# Sequence variants of a minibinder against a JAB domain-containing protein

The target was a JAB domain-containing protein from Bacteroidota.

Target sequence: MVEVELSKKRIVLSDRLLEILERYKQIGKKDNEAGGILLGQVSEDGIFILKASAPCSADQASRTGFVRSKKKAQYIIDYEHVSSGGQTIYLGEWHTHSEPYPCPSQVDLRMITDQYDKNRLNENFVILLIKGTKGIYIGLKSNGKIKGMLINE

Starting binder sequence: NNKVILDEELLSIARNYLRKHGFTLKTFDKAAKKFFKFYEKRLGQKYSEPVKQFIKGILRYILESQ

A model of the two together, with the target as the first chain:
């Protein structure tokens, strides 16, 4: 697993999450971006990102963009919440970029701000995770601000 | 270990530097080279290639937003 700290919050990327991201990484620029939502658990010890939803045919994917299905995402959120006895919740969004060490685009940052505004009822944060071919960008939007960093393994 | 946090402080530093020196997307490669030298001196450390690529993305984001 991988651990990072953003805004004094411990964020843990599970091995299951890392395996899913590696499976869907965008190897070539001809490949479509993949993406979905992040799911996991929150405690006093940190934010634990346990899994990522897989892309599906209802998503809108291109070589330079990804828009996940709202209906599918809500179904997955509801299923995971019930199946976990309320412990597993929506944590944010993930997608792939074709560059080795990704940085969020203006569109990515706007999207995560929109999700942050919609999701404040349950948690006062949203995570953006971007999988490049060699590294991972992880960003945390909380208290109206975004902080992010590169994980380069 | 070469941790760089993308936050409002870094964005402000980068925006001010790019504006002060009049850099644009047309001069992006020169802007990146000069900014790395400036920022490494400010922090007293050198960056790995992965971190440099990440910072390049930040600089491109700022120049595209103008």
């Amino acid at each position: 697993m991988v651990e990072v700290e953003l805004s004094k919050k411990r964020i843990v990327l599970s091995d299951r999450l890392l395996e899913i991201l590696e499976r869907y990484k965008q190897i070539g620029k001809k490949d479509n971006e993949a993406g979905g939502i992040l799911l996991g658990q929150v405690s006093e010890d940190g934010i634990f990102i346990l899994k990522a939803s897989a892309p599906c045919s209802a998503d809108q994917a291109s070589r330079t963009g990804f828009v996940r299905s709202k209906k599918k995402a809500q179904y997955i959120i509801d299923y995971e919440h019930v199946s976990s006895g309320g412990q597993t919740i929506y944590l944010g969004e993930w997608h792939t970029h074709s560059e080795p060490y990704p940085c969020p685009s203006q569109v990515d940052l706007r999207m995560i701000t929109d999700q942050y505004d919609k999701n404040r009822l349950n948690e006062n944060f949203v995570i953006l995770l971007i999988k490049g071919t060699k590294g991972i960008y992880i960003g945390l939007k909380s208290n109206g601000k975004i902080k992010g960093m590169l994980i380069n393994e | 270990n070469n941790k760089v946090i993308l936050d409002e402080e870094l964005l402000s530093i980068a925006r001010n530097y790019l504006r002060k020196h009049g850099f644009t997307l047309k001069t992006f490669d020169k802007a990146a080279k000069k900014f790395f030298k400036f920022y490494e001196k400010r922090l007293g450390q050198k960056y790995s290639e992965p971190v440099k690529q990440f910072i390049k993305g930040i600089l491109r984001y700022i120049l595209e937003s103008q």

All structures, and the effect of every sequence change, were computed predictions rather than measurements.

## 1. I58L and S65Y

The replacements I58L and S65Y, both in the binder's third helix, together ranked worse than the starting design. One shifted a branch in an aliphatic side chain, and the other exchanged a small polar residue for a large aromatic one. Neither design had a reliably predicted position on the target, so contacts could not explain the result.

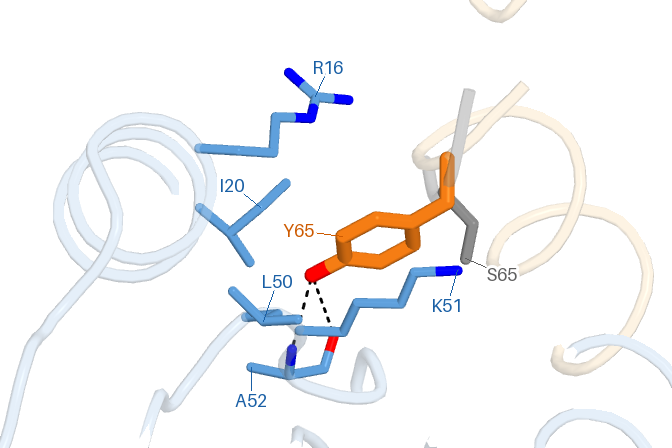
S65Y near target R16, I20 and L50, with the old binder overlaid on the new pose (old side chain gray, new side chain orange, target residues blue). In every panel, a dashed line is a polar contact in that particular model; only those that persist from model to model count as bonds in the text.

## 2. G57N

With G57N in its third helix, the binder was predicted to bind more weakly than the start. Asparagine added a polar amide where there had been no side chain, but its partners, if any, were uncertain because neither binder was placed with confidence.

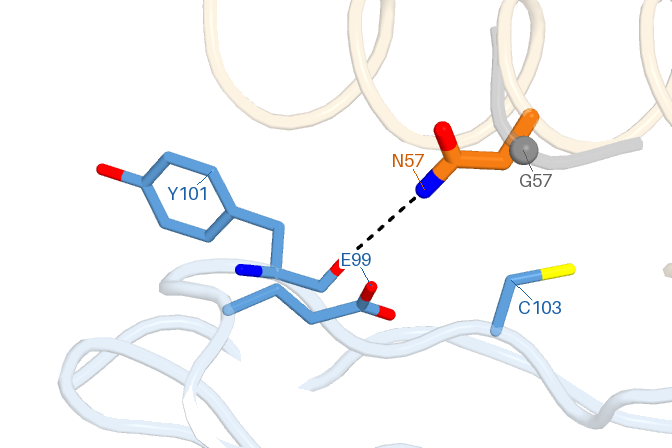
The binder's G57N replacement with target E99, Y101 and C103.

## 3. P50F

P50F ranked below the starting design. It put an aromatic ring early in the binder's third helix and removed the backbone restraint of proline. No dependable contacts were available for either residue.

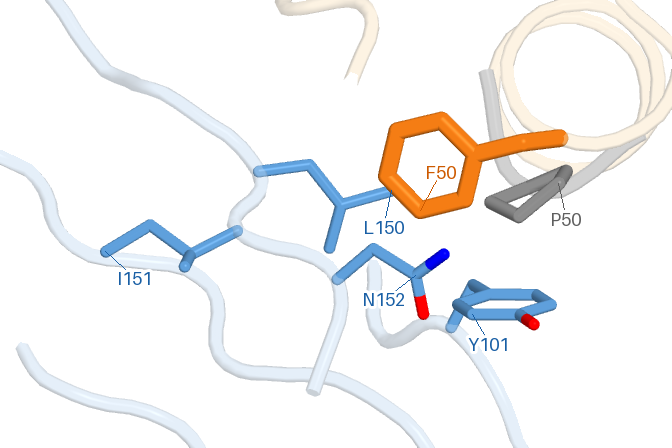
P50F in the binder, alongside target Y101, L150, I151 and N152.

## 4. P50E

Glutamate at the same binder position, P50E, also ranked worse than the start. The binding mode remained unresolved. Since an aromatic and an acidic residue both fared poorly, the shared loss of proline, which often suits the beginning of a helix, was a plausible cause.

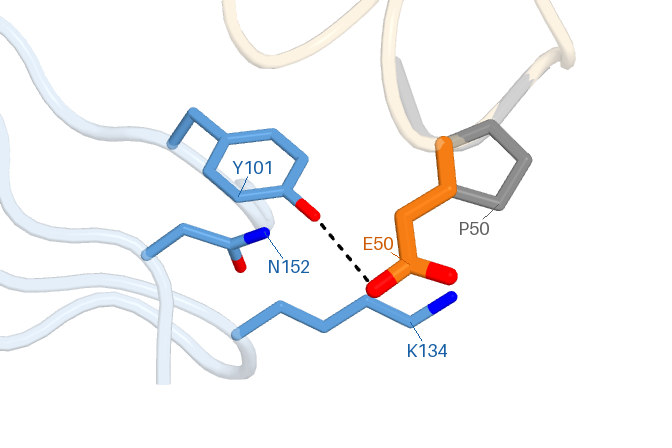
P50E with target Y101, K134 and N152, the old binder superimposed on the new pose.

## 5. Y47F and P50E

Combining Y47F with P50E weakened predicted binding relative to the start. Y47F removed a hydroxyl from the binder loop preceding the third helix. Its own effect could not be judged, as it was not tested alone and the modelled complex was unreliable.

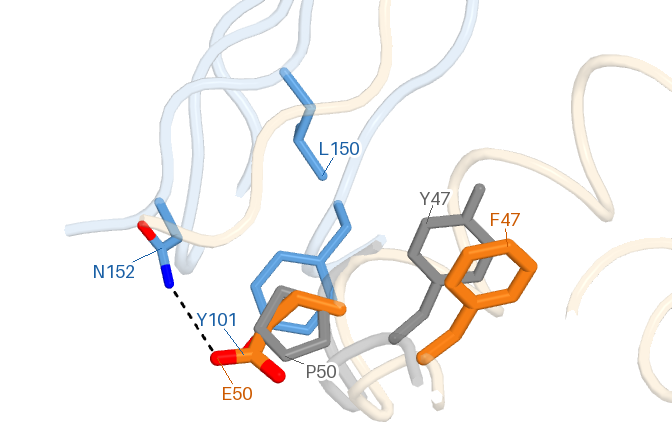
Binder replacements Y47F and P50E with target Y101, L150 and N152.

## 6. G57Y

The G57Y variant ranked worse than the starting design. Tyrosine generally favors a helix more than glycine does, but also demands far more room. Without a trustworthy placement of the binder's third helix, it was unclear whether that bulk mattered.

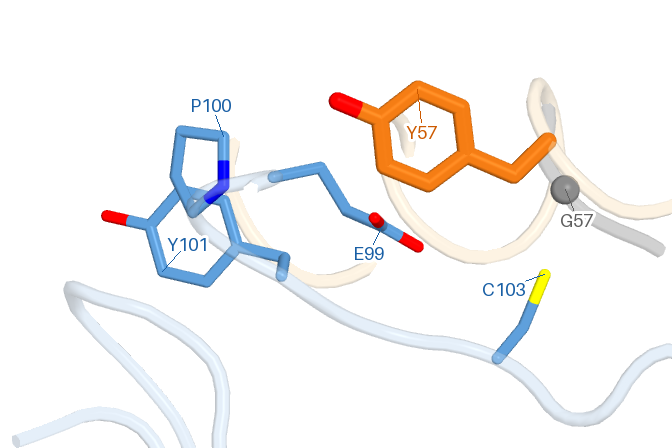
G57Y in the binder, shown with target E99, P100, Y101 and C103.

## 7. I5E

Weaker binding than the start was predicted for I5E. This replacement exchanged a branched hydrophobic side chain for a negative charge in the binder's N-terminal loop. Neither residue could be assigned target contacts with any assurance.

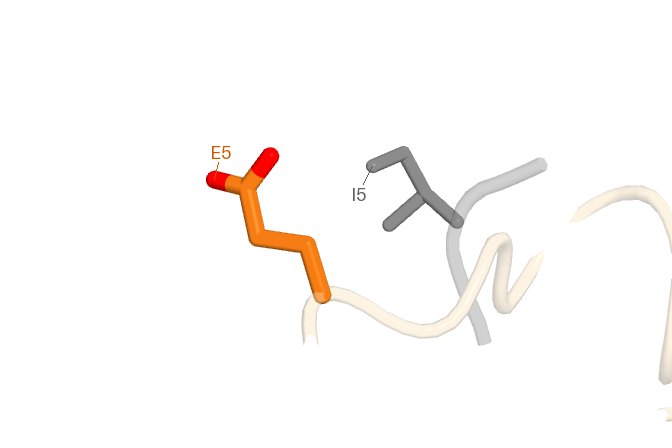
I5E with the old binder overlaid on the new pose and no target residue near enough to show.

## 8. V4M

V4M, in the same binder loop, ranked below the start. Methionine preserved the hydrophobic character of valine while adding length and flexibility. The predicted complexes were too uncertain to supply a structural reason.

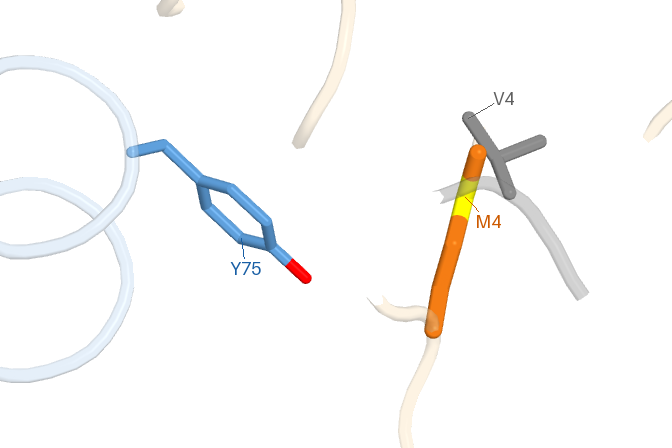
V4M near target Y75, with the old binder superimposed on the new pose.

## 9. L6G and D7L

The pair L6G and D7L ranked worse than the starting design. The binder's N-terminal loop lost a hydrophobic side chain at one position and gained one, in place of a negative charge, at the next. The two effects could not be separated, and the binder's location was still in doubt.

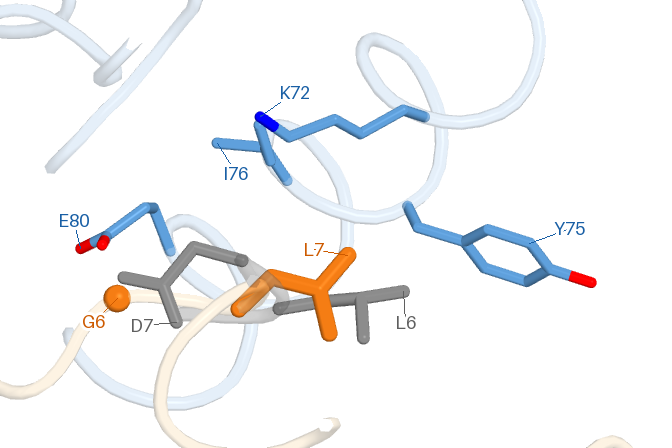
L6G and D7L with target K72, Y75, I76 and E80, the old binder overlaid on the new pose.

## 10. F54M

F54M was predicted to bind more weakly than the start. A flat, rigid ring in the binder's third helix gave way to a flexible thioether chain. Hydrophobicity alone may have been insufficient here, although no reliable contacts supported that inference.

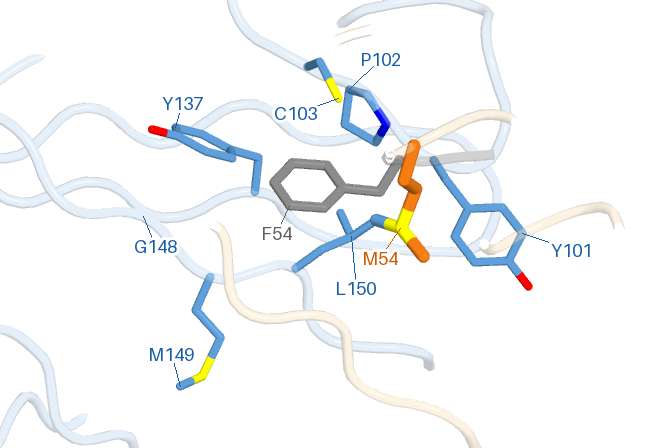
The binder's F54M replacement among target P102, C103, Y137, M149 and L150.

## 11. F54W

Enlarging the ring through F54W also ranked worse than the start. The interface was again poorly defined. Taken with the methionine variant, the result suggested that this binder position preferred the particular size and shape of phenylalanine.

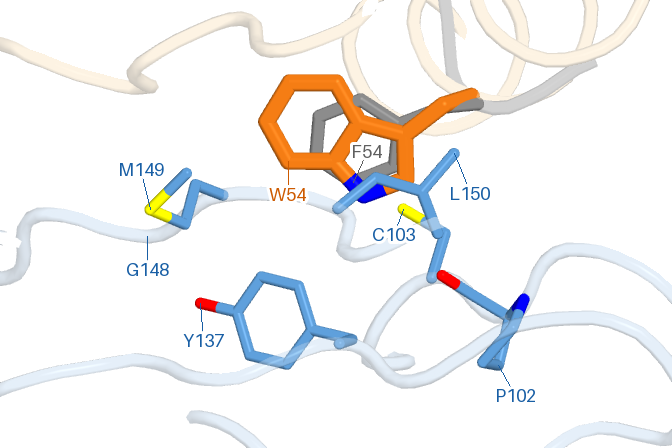
F54W in the binder, with target P102, C103, Y137, M149 and L150.

## 12. V4N and Q53T

A variant carrying V4N and Q53T ranked below the start, which remained the running best. The binder's N-terminal loop became more polar, and its third helix acquired a β-branched residue, a type generally less suited to helices. The uncertain structures did not show which replacement mattered.

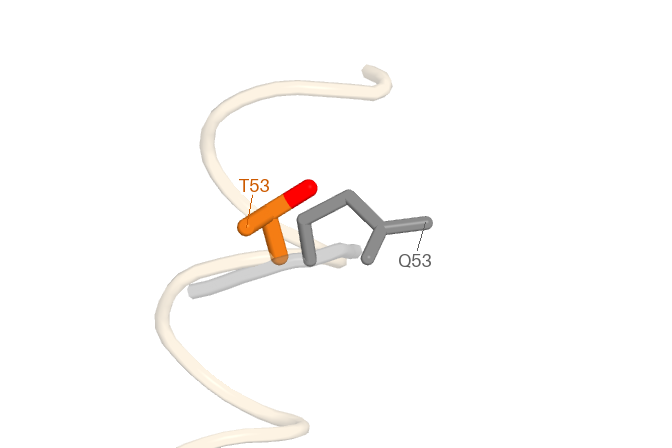
Q53T with the old binder superimposed on the new pose and no target residue within drawing range.

## 13. L6F

L6F ranked better than the start and became the running best. Whereas the leucine design had no well-defined binding mode, F6 in the binder's N-terminal loop lay against target C103, P104, L109, Y137 and G148. Its backbone also formed a hydrogen bond with the backbone of target G148.

These residues offered a largely nonpolar patch drawn from a loop, a helix and strands of the target. The broader phenyl ring may have covered that patch more fully than leucine and helped settle the binder in one orientation. The hydrogen bond involved only main-chain atoms, so any help from the ring would have been indirect.

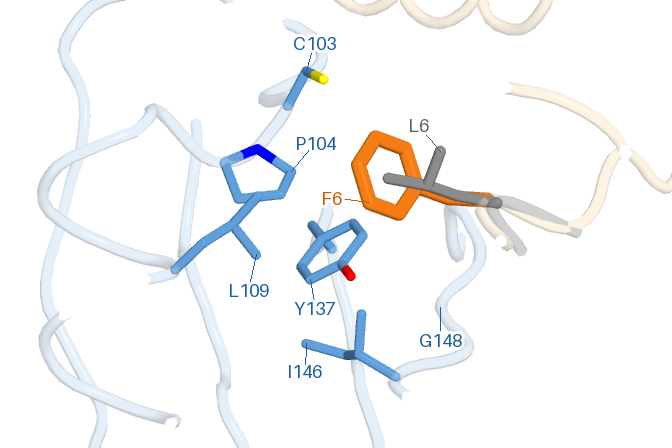
L6F in the binder, with target C103, P104, L109, Y137, I146 and G148.

## 14. V51Q and Q53A

Adding V51Q and Q53A to the L6F design tightened predicted binding, and both were carried forward. In the binder's third helix, V51 had only grazed target L150, and Q51 made no consistent target contact. Binder A53 rested against target Y101, as Q53 had done.

The contacts thus did not account for the gain. A methyl group was evidently enough to meet the target tyrosine, and both new residues generally favor helices more than those they replaced. A steadier helix was one possible explanation, but neither replacement could be credited individually.

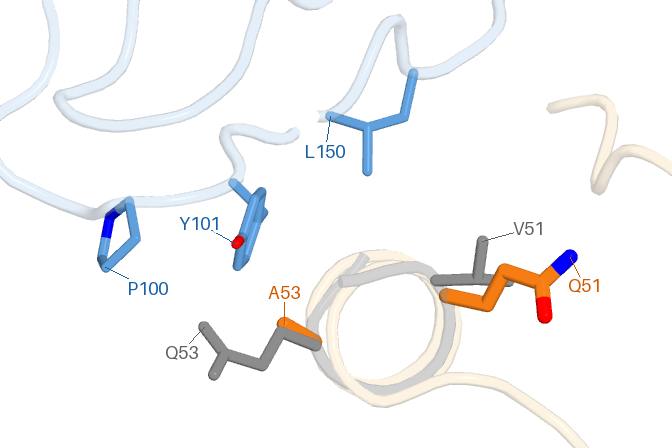
Binder replacements V51Q and Q53A with target P100, Y101 and L150.

## 15. Y61M

Y61M ranked far better than the running best and was retained. Y61, in the binder's third helix, had contacted target S105, Q106 and L109, whereas M61 contacted only S105 and Q106. One helical turn further along, binder S65 gained both packing and a hydrogen bond with target Q106. Binder F6 lost its contact with target C103.

The large improvement therefore came without any new partner for position 61 itself. The slimmer, more flexible methionine may have fitted better where the target's loop entered a helix, letting the end of the binder's helix approach target Q106.

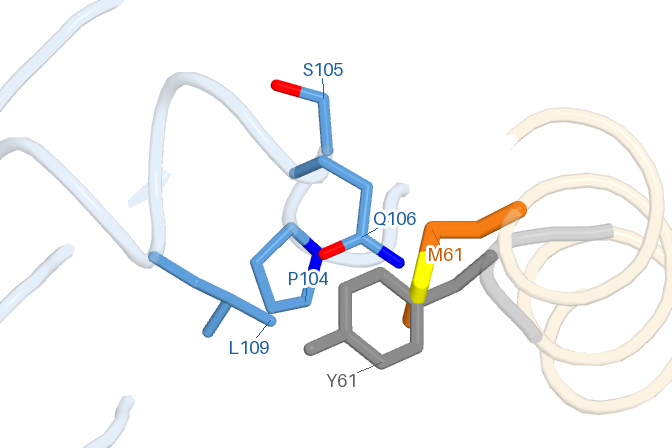
Y61M in the binder, beside target P104, S105, Q106 and L109.

## 16. F6L

Restoring leucine through F6L left the ranking essentially unchanged, and the running best kept F6. The binder's phenylalanine had touched target P104, L109, Y137, I146 and G148. Leucine retained only P104 and G148, including the main-chain hydrogen bond to the latter. Elsewhere, binder I5 gained contact with target M149 and binder M61 with target L109, while binder F54 lost target P102 and binder S65 lost its hydrogen bond to target Q106.

The ring that had helped the starting design was thus dispensable in this background. Possibly the replacements in the third helix now held the binder in place, with neighboring contacts compensating for the smaller side chain.

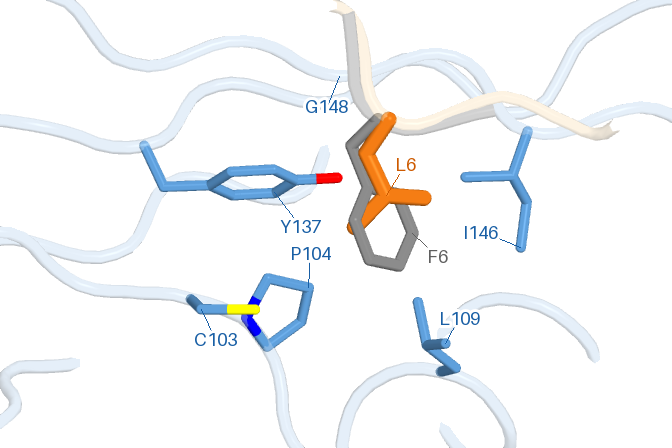
The binder's F6L replacement with target P104, L109, Y137, I146 and G148.

## 17. D29P

D29P ranked about level with the running best and was not adopted. Neither aspartate nor proline at this position in the binder's second helix made a persistent contact with the target. Proline often disrupts helices, but here both its introduction and the loss of a charge appeared to be tolerated.

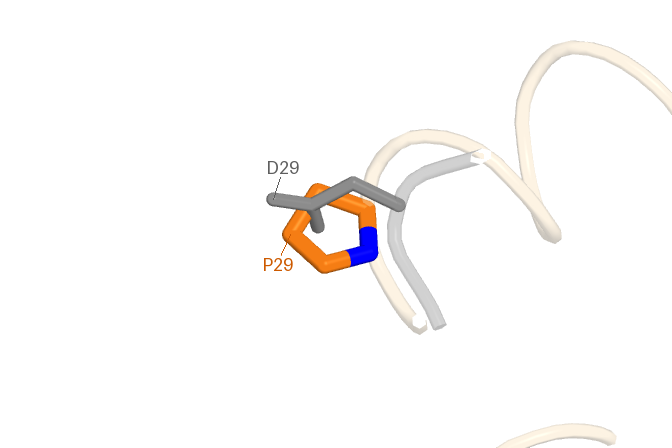
D29P in the binder, with no target residue close enough to appear.

## 18. G57N

When G57N was made in the running best, the variant was predicted to bind more tightly, and the replacement was kept. Binder G57 had made only marginal contact with target C103, whereas N57 formed a hydrogen bond to the backbone of target Y101. Binder Q51, also in the third helix, now lay against target L150 and hydrogen-bonded to its backbone.

Side-chain amides suit the main-chain groups left exposed in loops and at strand edges. The same replacement had ranked worse in variant 2, which suggested that asparagine helped only once other residues had positioned the helix within reach of a partner.

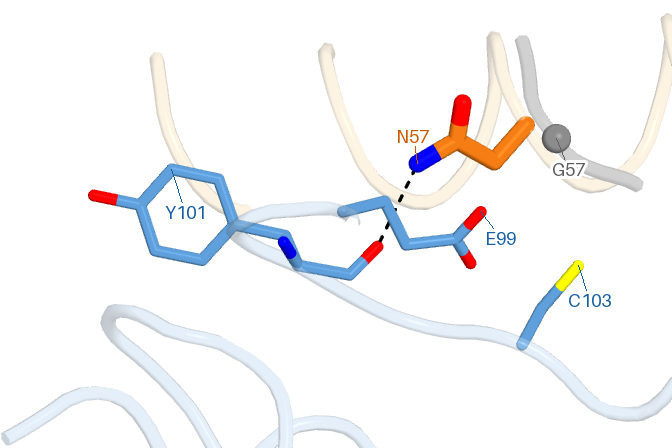
G57N in the binder, next to target E99, Y101 and C103.

## 19. P50T

P50T ranked worse than the running best and was discarded. Threonine contacted target Y101 just as proline had, but there were losses further along the binder's third helix. Binder Q51 gave up both its packing and its hydrogen bond with target L150, and binder F54 no longer touched target M149.

Proline may therefore have set the geometry of the early helix and so positioned its neighbors. That reading also fitted the lower rankings of phenylalanine and glutamate at this position.

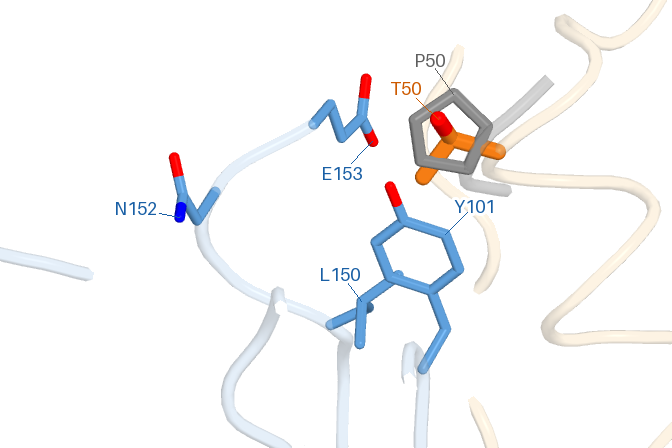
The binder's P50T replacement with target Y101, L150, N152 and E153.

## The best design and the preferences of the target

Variant 18 was the best design overall. It carried L6F, V51Q, Q53A, G57N and Y61M, ranked far better than the start, and had a confidently predicted interface.

Final binder sequence: NNKVIFDEELLSIARNYLRKHGFTLKTFDKAAKKFFKFYEKRLGQKYSEPQKAFIKNILRMILESQ

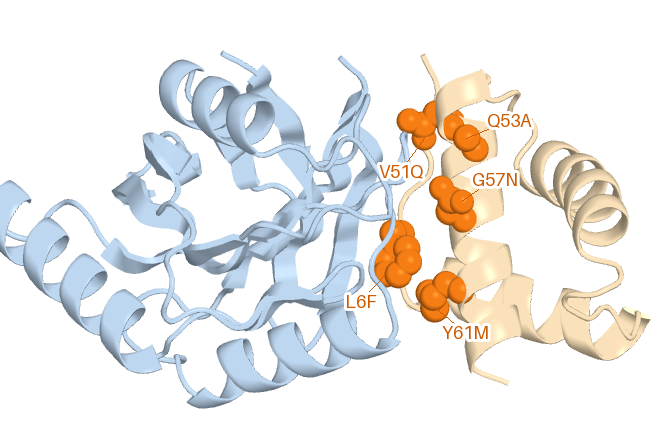
The whole final complex, with the target pale blue, the binder pale orange and the side chains that differ from the start as orange spheres.

The predictions favored a binder that engaged the target through its N-terminal loop and third helix. In the loop, position 6 suited a sizeable hydrophobic residue against target P104 and G148, with a main-chain hydrogen bond to G148. Phenylalanine also reached target L109, Y137 and I146, although leucine ranked similarly once the helix had changed. Binder K3 lay against target M149, and binder D7 formed a salt bridge with target K147, but neither was varied alone.

In the helix, binder F54 met target P102, C103, Y137, M149 and L150, while binder I58 added contact with target C103. Around this nonpolar center, the predictions favored proline at binder position 50 and accepted a small residue at 53, both against target Y101. Amides at binder positions 51 and 57 reached the backbones of target L150 and Y101, respectively. The strongest preference was for flexible methionine over tyrosine at binder position 61, facing target S105 and Q106, with binder S65 also against Q106.

The predictions argued against replacing binder P50 or returning to tyrosine at position 61. In the starting background, where the binding mode was uncertain, they also disfavored methionine at binder position 4, glutamate at 5, methionine or tryptophan at 54, and tyrosine at 57. Overall, they favored well-fitted hydrophobic side chains at binder positions 6, 54 and 61, with asparagine at 57 rewarded only after the surrounding interface was in place.